Designing a minibinder against a Planctomyces Mrr protein

A tyrosine on an exposed strand was the landmark of this site, offering a binder both a backbone to pair with and a ring to cover. It belonged to our target, the Mrr restriction system protein of Planctomyces sp. SH-PL62, possibly just one domain of it. Every structure and outcome you will meet here was predicted by a model, with no binding ever measured.

The target sequence was: MRATAEELLSRLRTCSPGFFESVVVRLLMAMGYGGVAGHGSVTGKAGDGGIDGVIRQDKLGLDVVCIQAKRWDGPVGRPVVQQFVGSMDYYRARKGVILTTSTFTRDGADYIQRIEGKKVVLVDGDRLAELMIEHDLGVTTTKTYALKDVSNDFFEEDGA

We started from this 87-residue minibinder: SPSGALTVEAYVTLRNGAPVLALRVGGVIYRLRRDGDDVVVTAEPPDPEILADLQEQFRRAGDESIDAFVYRFLRALQEARRARRRR

Here is the predicted structure of the unmutated complex.
């Protein structure tokens, strides 16, 4: 059985970088980031700071999540992660997420464990695809399984 | 509360490149992966009581179709939930 995750990642790796960035922002908003108002935006076409998007958690923008989306085949290394963390200071952000269709190197992952004052989450391709499927983003349901049980409500003679 | 039907979405994800069967049952995701000849079952959020029962029943991989496996798992889950309510 071919994994839906494999097909999803294949499609993500061939789409434009701009589209991939918008997918990542949409995913995080579907997961509940950005609150009820949904204040997520794609910011980064410059690429210099490594910030590709920002989600404002509140209306005033006091709680901000920085996003970097890396659509490529190779592992994301420590230099990329370090640059992202440094760029968060420009946005005064204490929260960040780096997402890739690939993997993170051990050095990149270890770097995150050593920083203080900031919370940065690394989402590799397997986890990215899983999250997209869990939040019905980029996928459709083709089959469901239904297991039925006896209805206690139907047999309740006293209620009605 | 509508019918007593238990509706499940089944999908295959990857963990470190290896396939994992995921079953979304309401607010709980059950994950089944191979570990050699064994099958390991986890739940998110965790439910140790239910998992203890299920893990024992599903310790070994079978030669059934995916559909048959999913229904067998769901029936076992339904029975484990019923048994917990009677306690």
């Amino acid at each position: 059985m071919r994994a839906t995750a494999e097909e999803l990642l294949s499609r993500l790796r061939t789409c434009s970088p701009g589209f991939f960035e918008s997918v990542v922002v949409r995913l995080l908003m579907a997961m509940g980031y950005g609150g009820v108002a949904g204040h997520g935006s794609v910011t980064g076409k410059a690429g210099d700071g490594g910030i590709d998007g920002v989600i404002r958690q509140d209306k005033l923008g006091l709680d901000v999540v920085c996003i970097q989306a890396k659509r490529w085949d190779g592992p994301v290394g420590r230099p990329v992660v370090q640059q992202f963390v440094g760029s968060m200071d420009y946005y005064r952000a204490r929260k960040g997420v780096i997402l890739t269709t690939s993997t993170f190197t051990r050095d990149g992952a270890d770097y995150i464990q050593r920083i203080e004052g900031k919370k940065v989450v690394l989402v590799d391709g397997d986890r990215l695809a899983e999250l997209m499927i869990e939040h019905d983003l980029g996928v459709t349901t083709t089959k469901t399984y239904a297991l039925k049980d006896v209805s206690n409500d139907f047999f309740e003679e006293d209620g009605a | 509360s509508p019918s007593g039907a238990l509706t499940v979405e089944a999908y295959v994800t990857l963990r470190n490149g290896a396939p994992v069967l995921a079953l979304r049952v309401g607010g709980v995701i059950y994950r089944l992966r191979r570990d050699g000849d064994d099958v390991v079952v986890t739940a998110e959020p965790p439910d140790p009581e239910i998992l203890a029962d299920l893990q024992e029943q599903f310790r070994r991989a079978g030669d059934e179709s995916i559909d048959a496996f999913v229904y067998r798992f769901l029936r076992a889950l339904q029975e484990a939930r019923r048994a917990r309510r009677r306690r």

The binder's first strand paired with the target's Tyr145 and Leu147, and its second helix lay over their side chains. Nearby, binder arginines met an acidic patch formed by the target's Glu130, Glu134 and Asp136. A script chose the swaps, all in the binder, and each mutant was built from and compared with the best design so far, which I'll call the reference.

We began with p.Arg24Tyr/p.Asp67Leu/p.Arg75Lys, predicted to render the binder far less potent at binding the target. The model could not place it confidently. Arg24, on the second strand, had formed a salt bridge with target Asp136, while Asp67, on the second helix, had bonded to target Lys143 and Tyr145. Losing those charges probably mattered, although Arg75 had also rested on target Leu147.

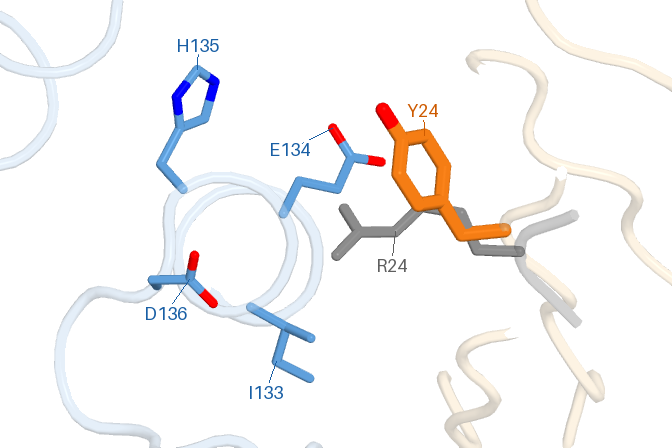
The binder swap p.Arg24Tyr near target Glu134 and Asp136, with the old side chain gray, the new one orange and target residues blue. Throughout, dashed lines are the polar contacts of just the one model drawn; the text follows the consensus of the predictions, so the two can differ.

Next, p.Gly4Ser/p.Glu9Thr/p.Arg15Glu produced looser predicted binding than the reference, with no reliable pose. Gly4, in a loop, had only grazed the target. On the first strand, Glu9 had hydrogen-bonded to target Thr141, and Arg15 had paired with target Glu130, which a glutamate would be expected to repel.

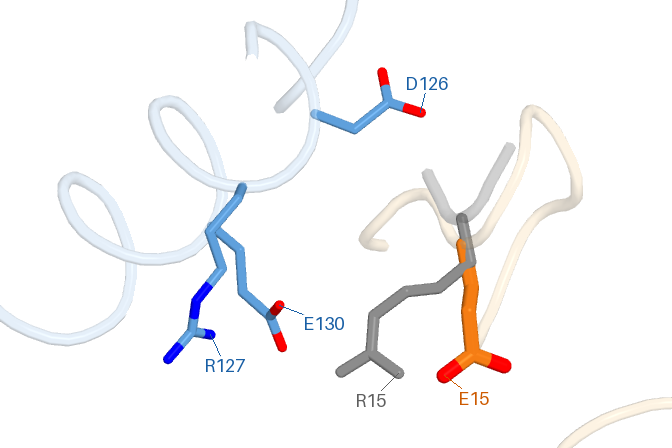
The swap p.Arg15Glu beside target Asp126, Arg127 and Glu130.

For mutant p.Ser1Phe/p.Val12Asp/p.Arg15Lys, computed binding was greatly diminished. The pose was again uncertain. Terminal Ser1 had made no lasting contact, and lysine kept the charge at position 15. Aspartate, though, forms strands poorly and perhaps made a bad substitute for Val12 against target Ala3.

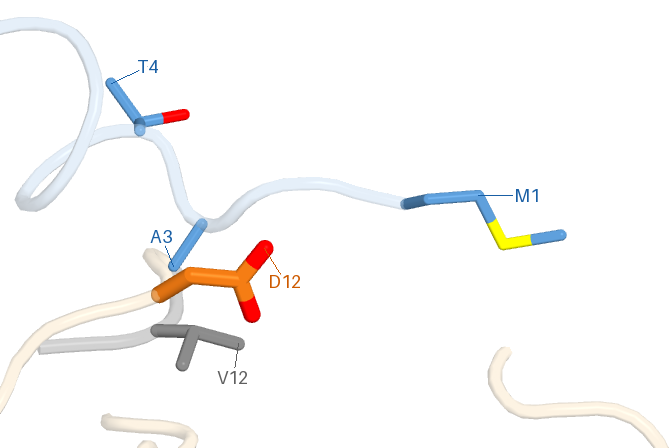
The swap p.Val12Asp beside target Met1, Ala3 and Thr4.

The combination p.Thr7Asn/p.Val70Leu/p.Gln78Met made the binder less potent in the prediction. Thr7 had brushed the target's strand, while the helix residues Val70 and Gln78 had leaned on target Tyr145 and Leu147, respectively. Without a trustworthy pose, the contacts could not tell us which swap hurt.

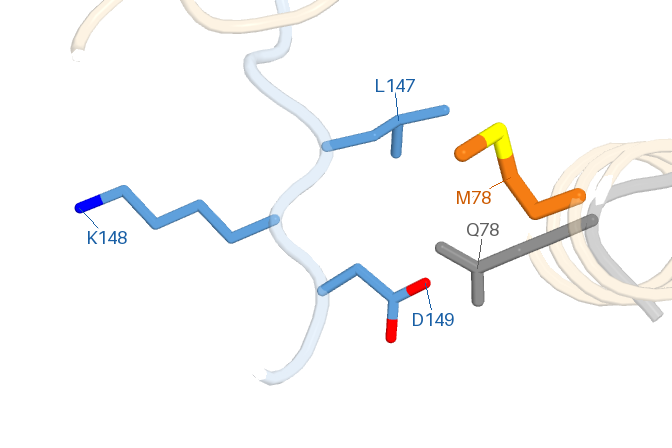
The swap p.Gln78Met beside target Leu147, Lys148 and Asp149.

Compared with the reference, p.Glu9Ala/p.Arg15Gln/p.Ile66Val gave looser modelled binding and no dependable placement. Ile66, on the second helix, had scarcely reached the target. Alanine could not supply Glu9's side-chain hydrogen bond, nor glutamine Arg15's salt bridge, and either loss might have contributed.

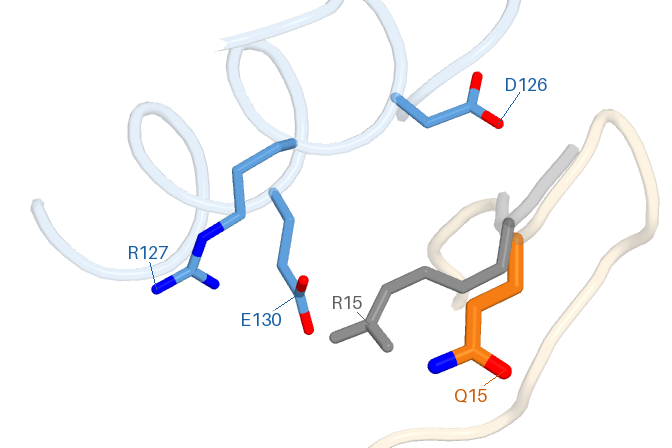
The swap p.Arg15Gln near target Asp126, Arg127 and Glu130.

With mutant p.Glu9Leu/p.Tyr71Phe/p.Arg75Met, predicted binding was diminished, and the pose stayed unresolved. The helix residues Tyr71 and Arg75 had covered target Tyr145 and Leu147. Notice that Glu9 had sat near a like charge, target Asp136, yet none of the mutants removing that clash had helped.

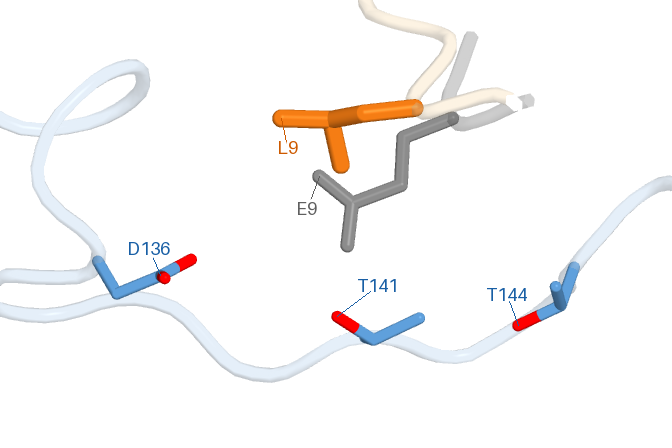
The swap p.Glu9Leu among target Asp136, Thr141 and Thr144.

Then p.Leu6Ile/p.Gly17Val/p.Arg82Tyr rendered the binder much less potent, according to the model, which found no convincing arrangement. The backbones of strand residue Leu6 and loop residue Gly17 had bonded to target Leu147 and Asp126, respectively. Valine may have strained that loop, and tyrosine could not replace the salt bridge from helical Arg82 to target Asp149.

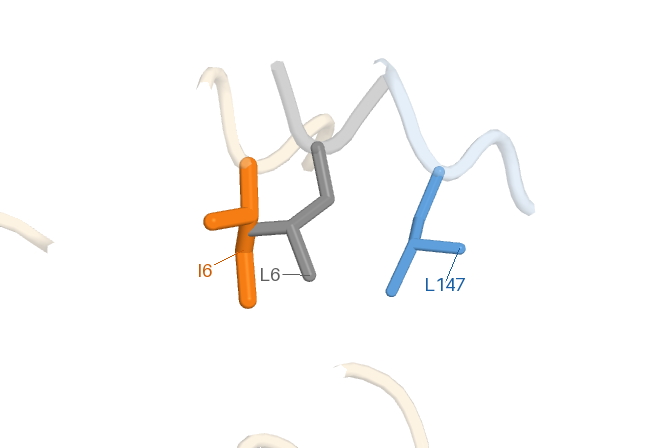
The swap p.Leu6Ile next to target Leu147.

The single swap p.Leu14Phe produced tighter predicted binding than the reference. Late in the first strand, leucine had touched target Ala5, Glu6 and Asp126; phenylalanine lay against target Ala3 and Glu6. Binder Leu74 gained contact with target Tyr145, while binder Asn16 and Gly17 lost their backbone bonds to target Asp126. The broad ring presumably fitted the start of the target's chain better. This became the reference.

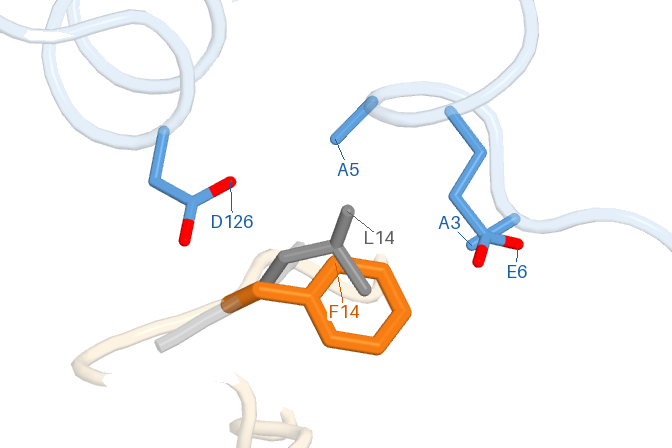
The swap p.Leu14Phe among target Ala3, Ala5, Glu6 and Asp126.

Mutant p.Val8Met/p.Leu74Glu/p.Arg82Gln showed diminished binding in the model. Met8 kept the strand pairing with target Tyr145 and also reached target Leu147. On the helix, however, Glu74 lost leucine's contact with that tyrosine, and Gln82 merely skimmed target Asp149. A charge on a greasy surface and a missing salt bridge were both plausible costs.

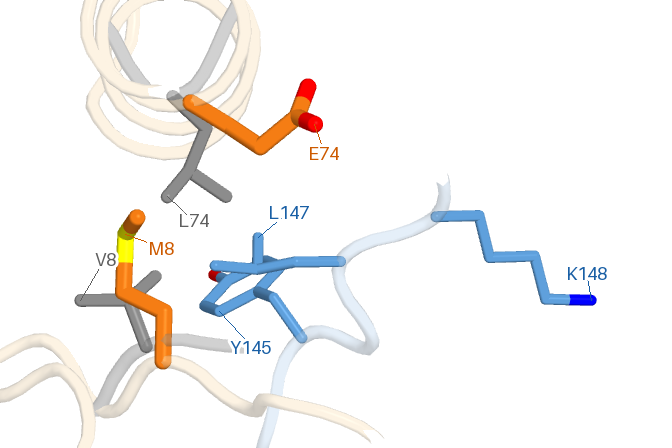
The swaps p.Val8Met and p.Leu74Glu near target Tyr145 and Leu147.

On its own, p.Tyr71Arg was predicted to make the binder less potent. The arginine still lay on target Tyr145, but it brought a positive charge close to target Lys143. That repulsion, perhaps with the loss of the aromatic ring, offered a likely explanation.

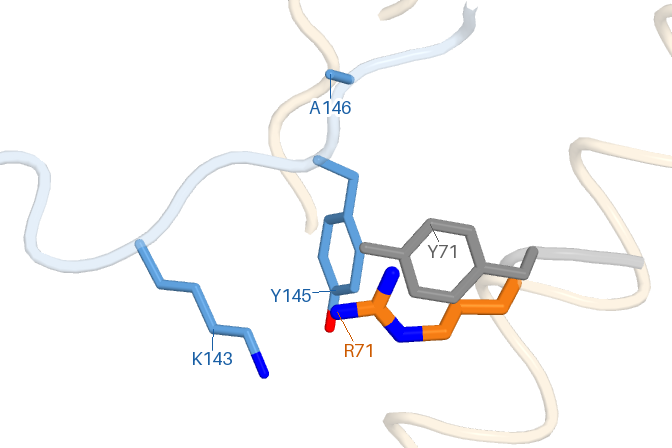
The swap p.Tyr71Arg beside target Lys143, Tyr145 and Ala146.

Against the reference, p.Ala10Pro/p.Thr13Leu/p.Arg82Asn produced far looser computed binding, without a credible pose. Ala10 had only just met target Tyr145, but proline lacks a backbone hydrogen-bond donor and may have disrupted the first strand. Thr13's contact with target Glu130 and Arg82's salt bridge were also at stake.

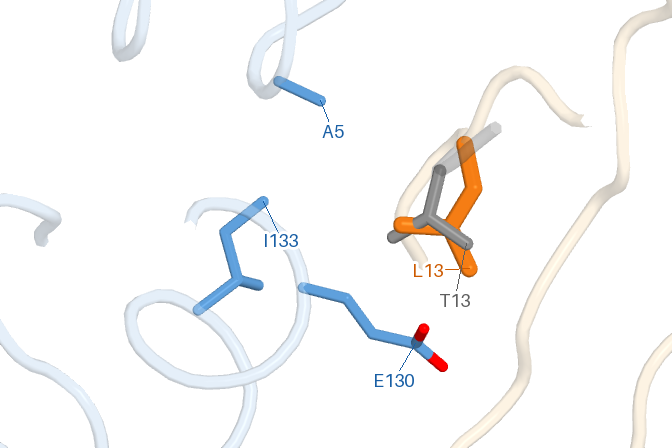
The swap p.Thr13Leu among target Ala5, Glu130 and Ile133.

For mutant p.Ala22Asn/p.Leu32Ala/p.Gln55His, predicted binding was enhanced. These positions, on the second strand, third strand and first helix, had made no steady target contact. Afterwards Asn22 just reached target Glu130, and binder Leu74 picked up target Ala146, which hardly explained the gain. All three swaps were carried forward.

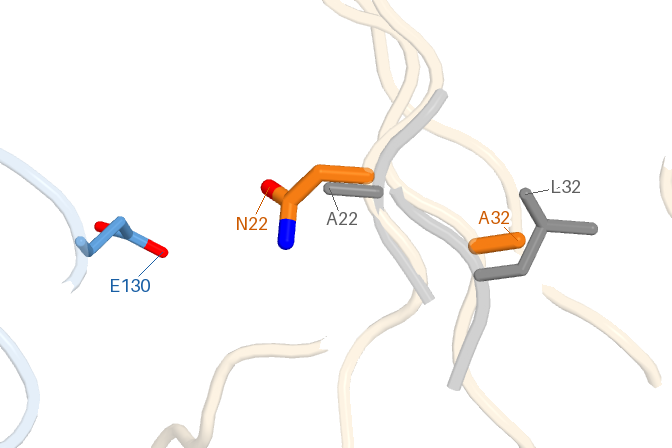
The swaps p.Ala22Asn and p.Leu32Ala, shown with target Glu130.

The set p.Leu6Phe/p.Val12Met/p.Ile29Arg left the binder far less potent in the model, and its position was uncertain. Leu6 had paired with target Leu147, Val12 had rested on target Ala3, and third-strand Ile29 on target Glu134. Each replacement was larger, so crowding was one possibility.

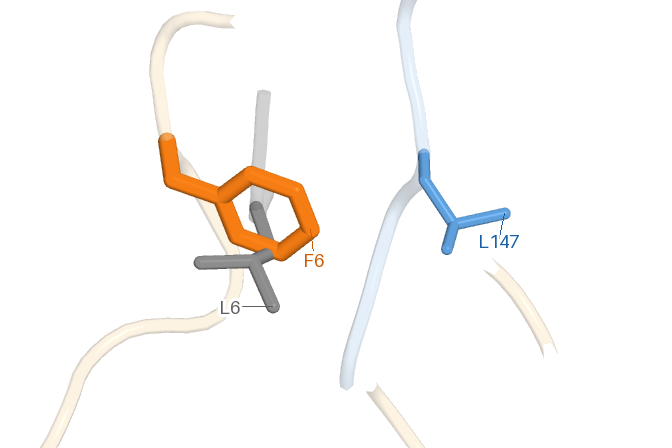
The swap p.Leu6Phe next to target Leu147.

Relative to the reference, p.Ala5Ser/p.Gly26Asp/p.Asp53Val produced tighter predicted binding. Loop position 5 still only grazed target Leu147, while loop position 26 and first-helix position 53 stayed clear of the target. Binder Arg31 gained packing on target Glu130, and binder Val8 lost its packing on target Tyr145. The contacts gave no clear reason for the improvement. This mutant became the reference.

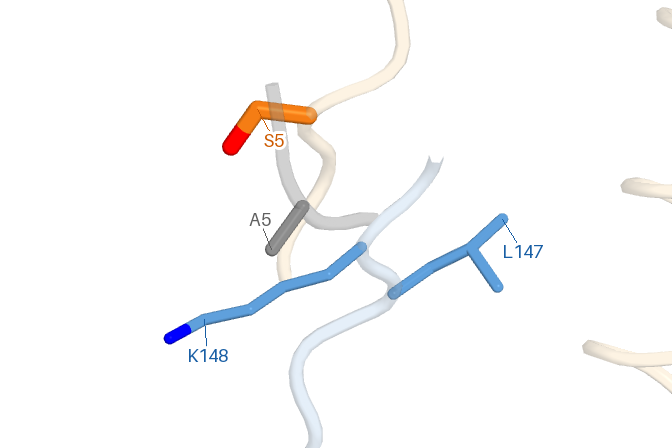
The swap p.Ala5Ser near target Leu147 and Lys148.

In mutant p.Val12Glu/p.Asn16Lys/p.Gln78Leu, modelled binding was diminished. Position 12 remained at the fringe, and Lys16 gave up the loop's faint touch on target Asp126. Leu78 still covered target Leu147 and Asp149 but lost glutamine's hydrogen bond to the backbone of target Lys148, possibly the more important change.

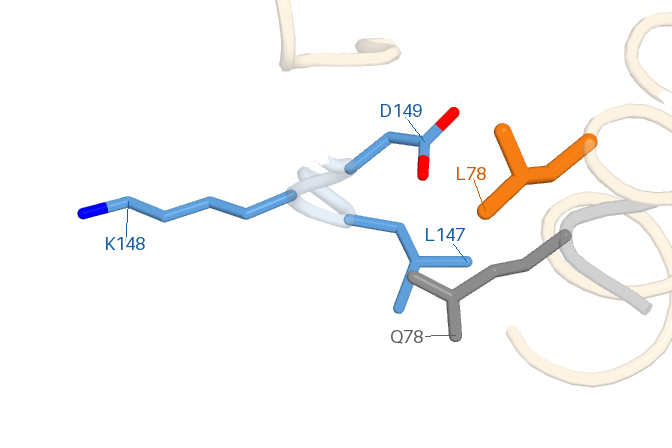
The swap p.Gln78Leu beside target Leu147, Lys148 and Asp149.

The swaps p.Phe14Tyr/p.Arg24Tyr/p.Asp67Gly were predicted to render the binder far less potent. No confident complex emerged. Tyrosine added a hydroxyl to the ring that had lain on target Ala3 and Glu6, and glycine can weaken a helix. As in the first mutant, Arg24 and Asp67 lost their charges together, so we could not separate their roles.

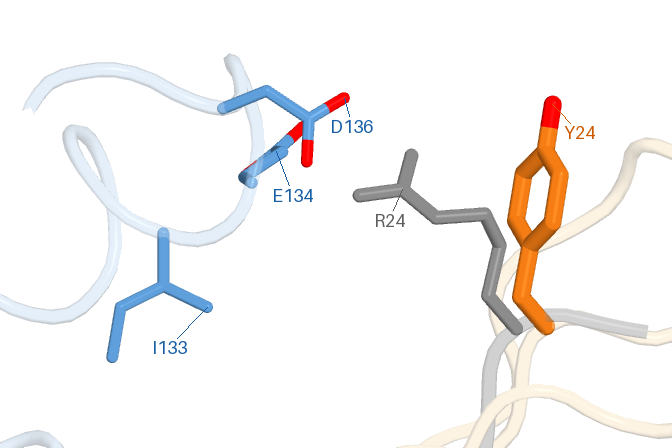
The swap p.Arg24Tyr, laid onto the earlier design's pose, near target Ile133, Glu134 and Asp136.

The best design overall was therefore p.Ala5Ser/p.Leu14Phe/p.Ala22Asn/p.Gly26Asp/p.Leu32Ala/p.Asp53Val/p.Gln55His. It was predicted to bind far better than the start, with a confidently modelled interface.

Its sequence was: SPSGSLTVEAYVTFRNGAPVLNLRVDGVIYRARRDGDDVVVTAEPPDPEILAVLHEQFRRAGDESIDAFVYRFLRALQEARRARRRR

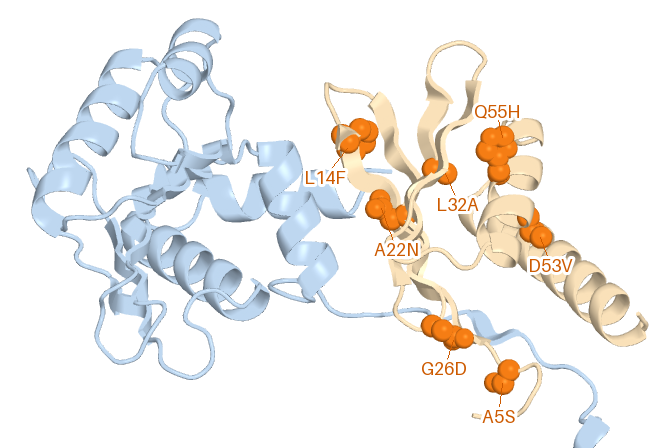
The whole final complex, with the target pale blue, the binder pale orange and side chains that differ from the start as orange spheres.

So what did this target want from a binder? The predictions favored a strand pairing with target Leu147 and Tyr145 through binder positions 6 and 8. Over those target side chains they favored a nonpolar cover from binder Val70, Tyr71 and Leu74, edged by binder Gln78 bonding to the target's backbone. At binder position 14 they preferred phenylalanine to leucine, the only gain traced to a single swap.

They also favored matched charges: binder Arg15, Arg24 and Arg31 facing the target's Glu130, Glu134 and Asp136, binder Asp67 facing target Lys143, and binder Arg82 and Arg85 facing target Asp149. The clearest thing to avoid was arginine at binder position 71, near target Lys143. More tentatively, because those swaps came in groups, the predictions argued against removing salt bridges, adding charge to the nonpolar cover, or putting proline in the pairing strand.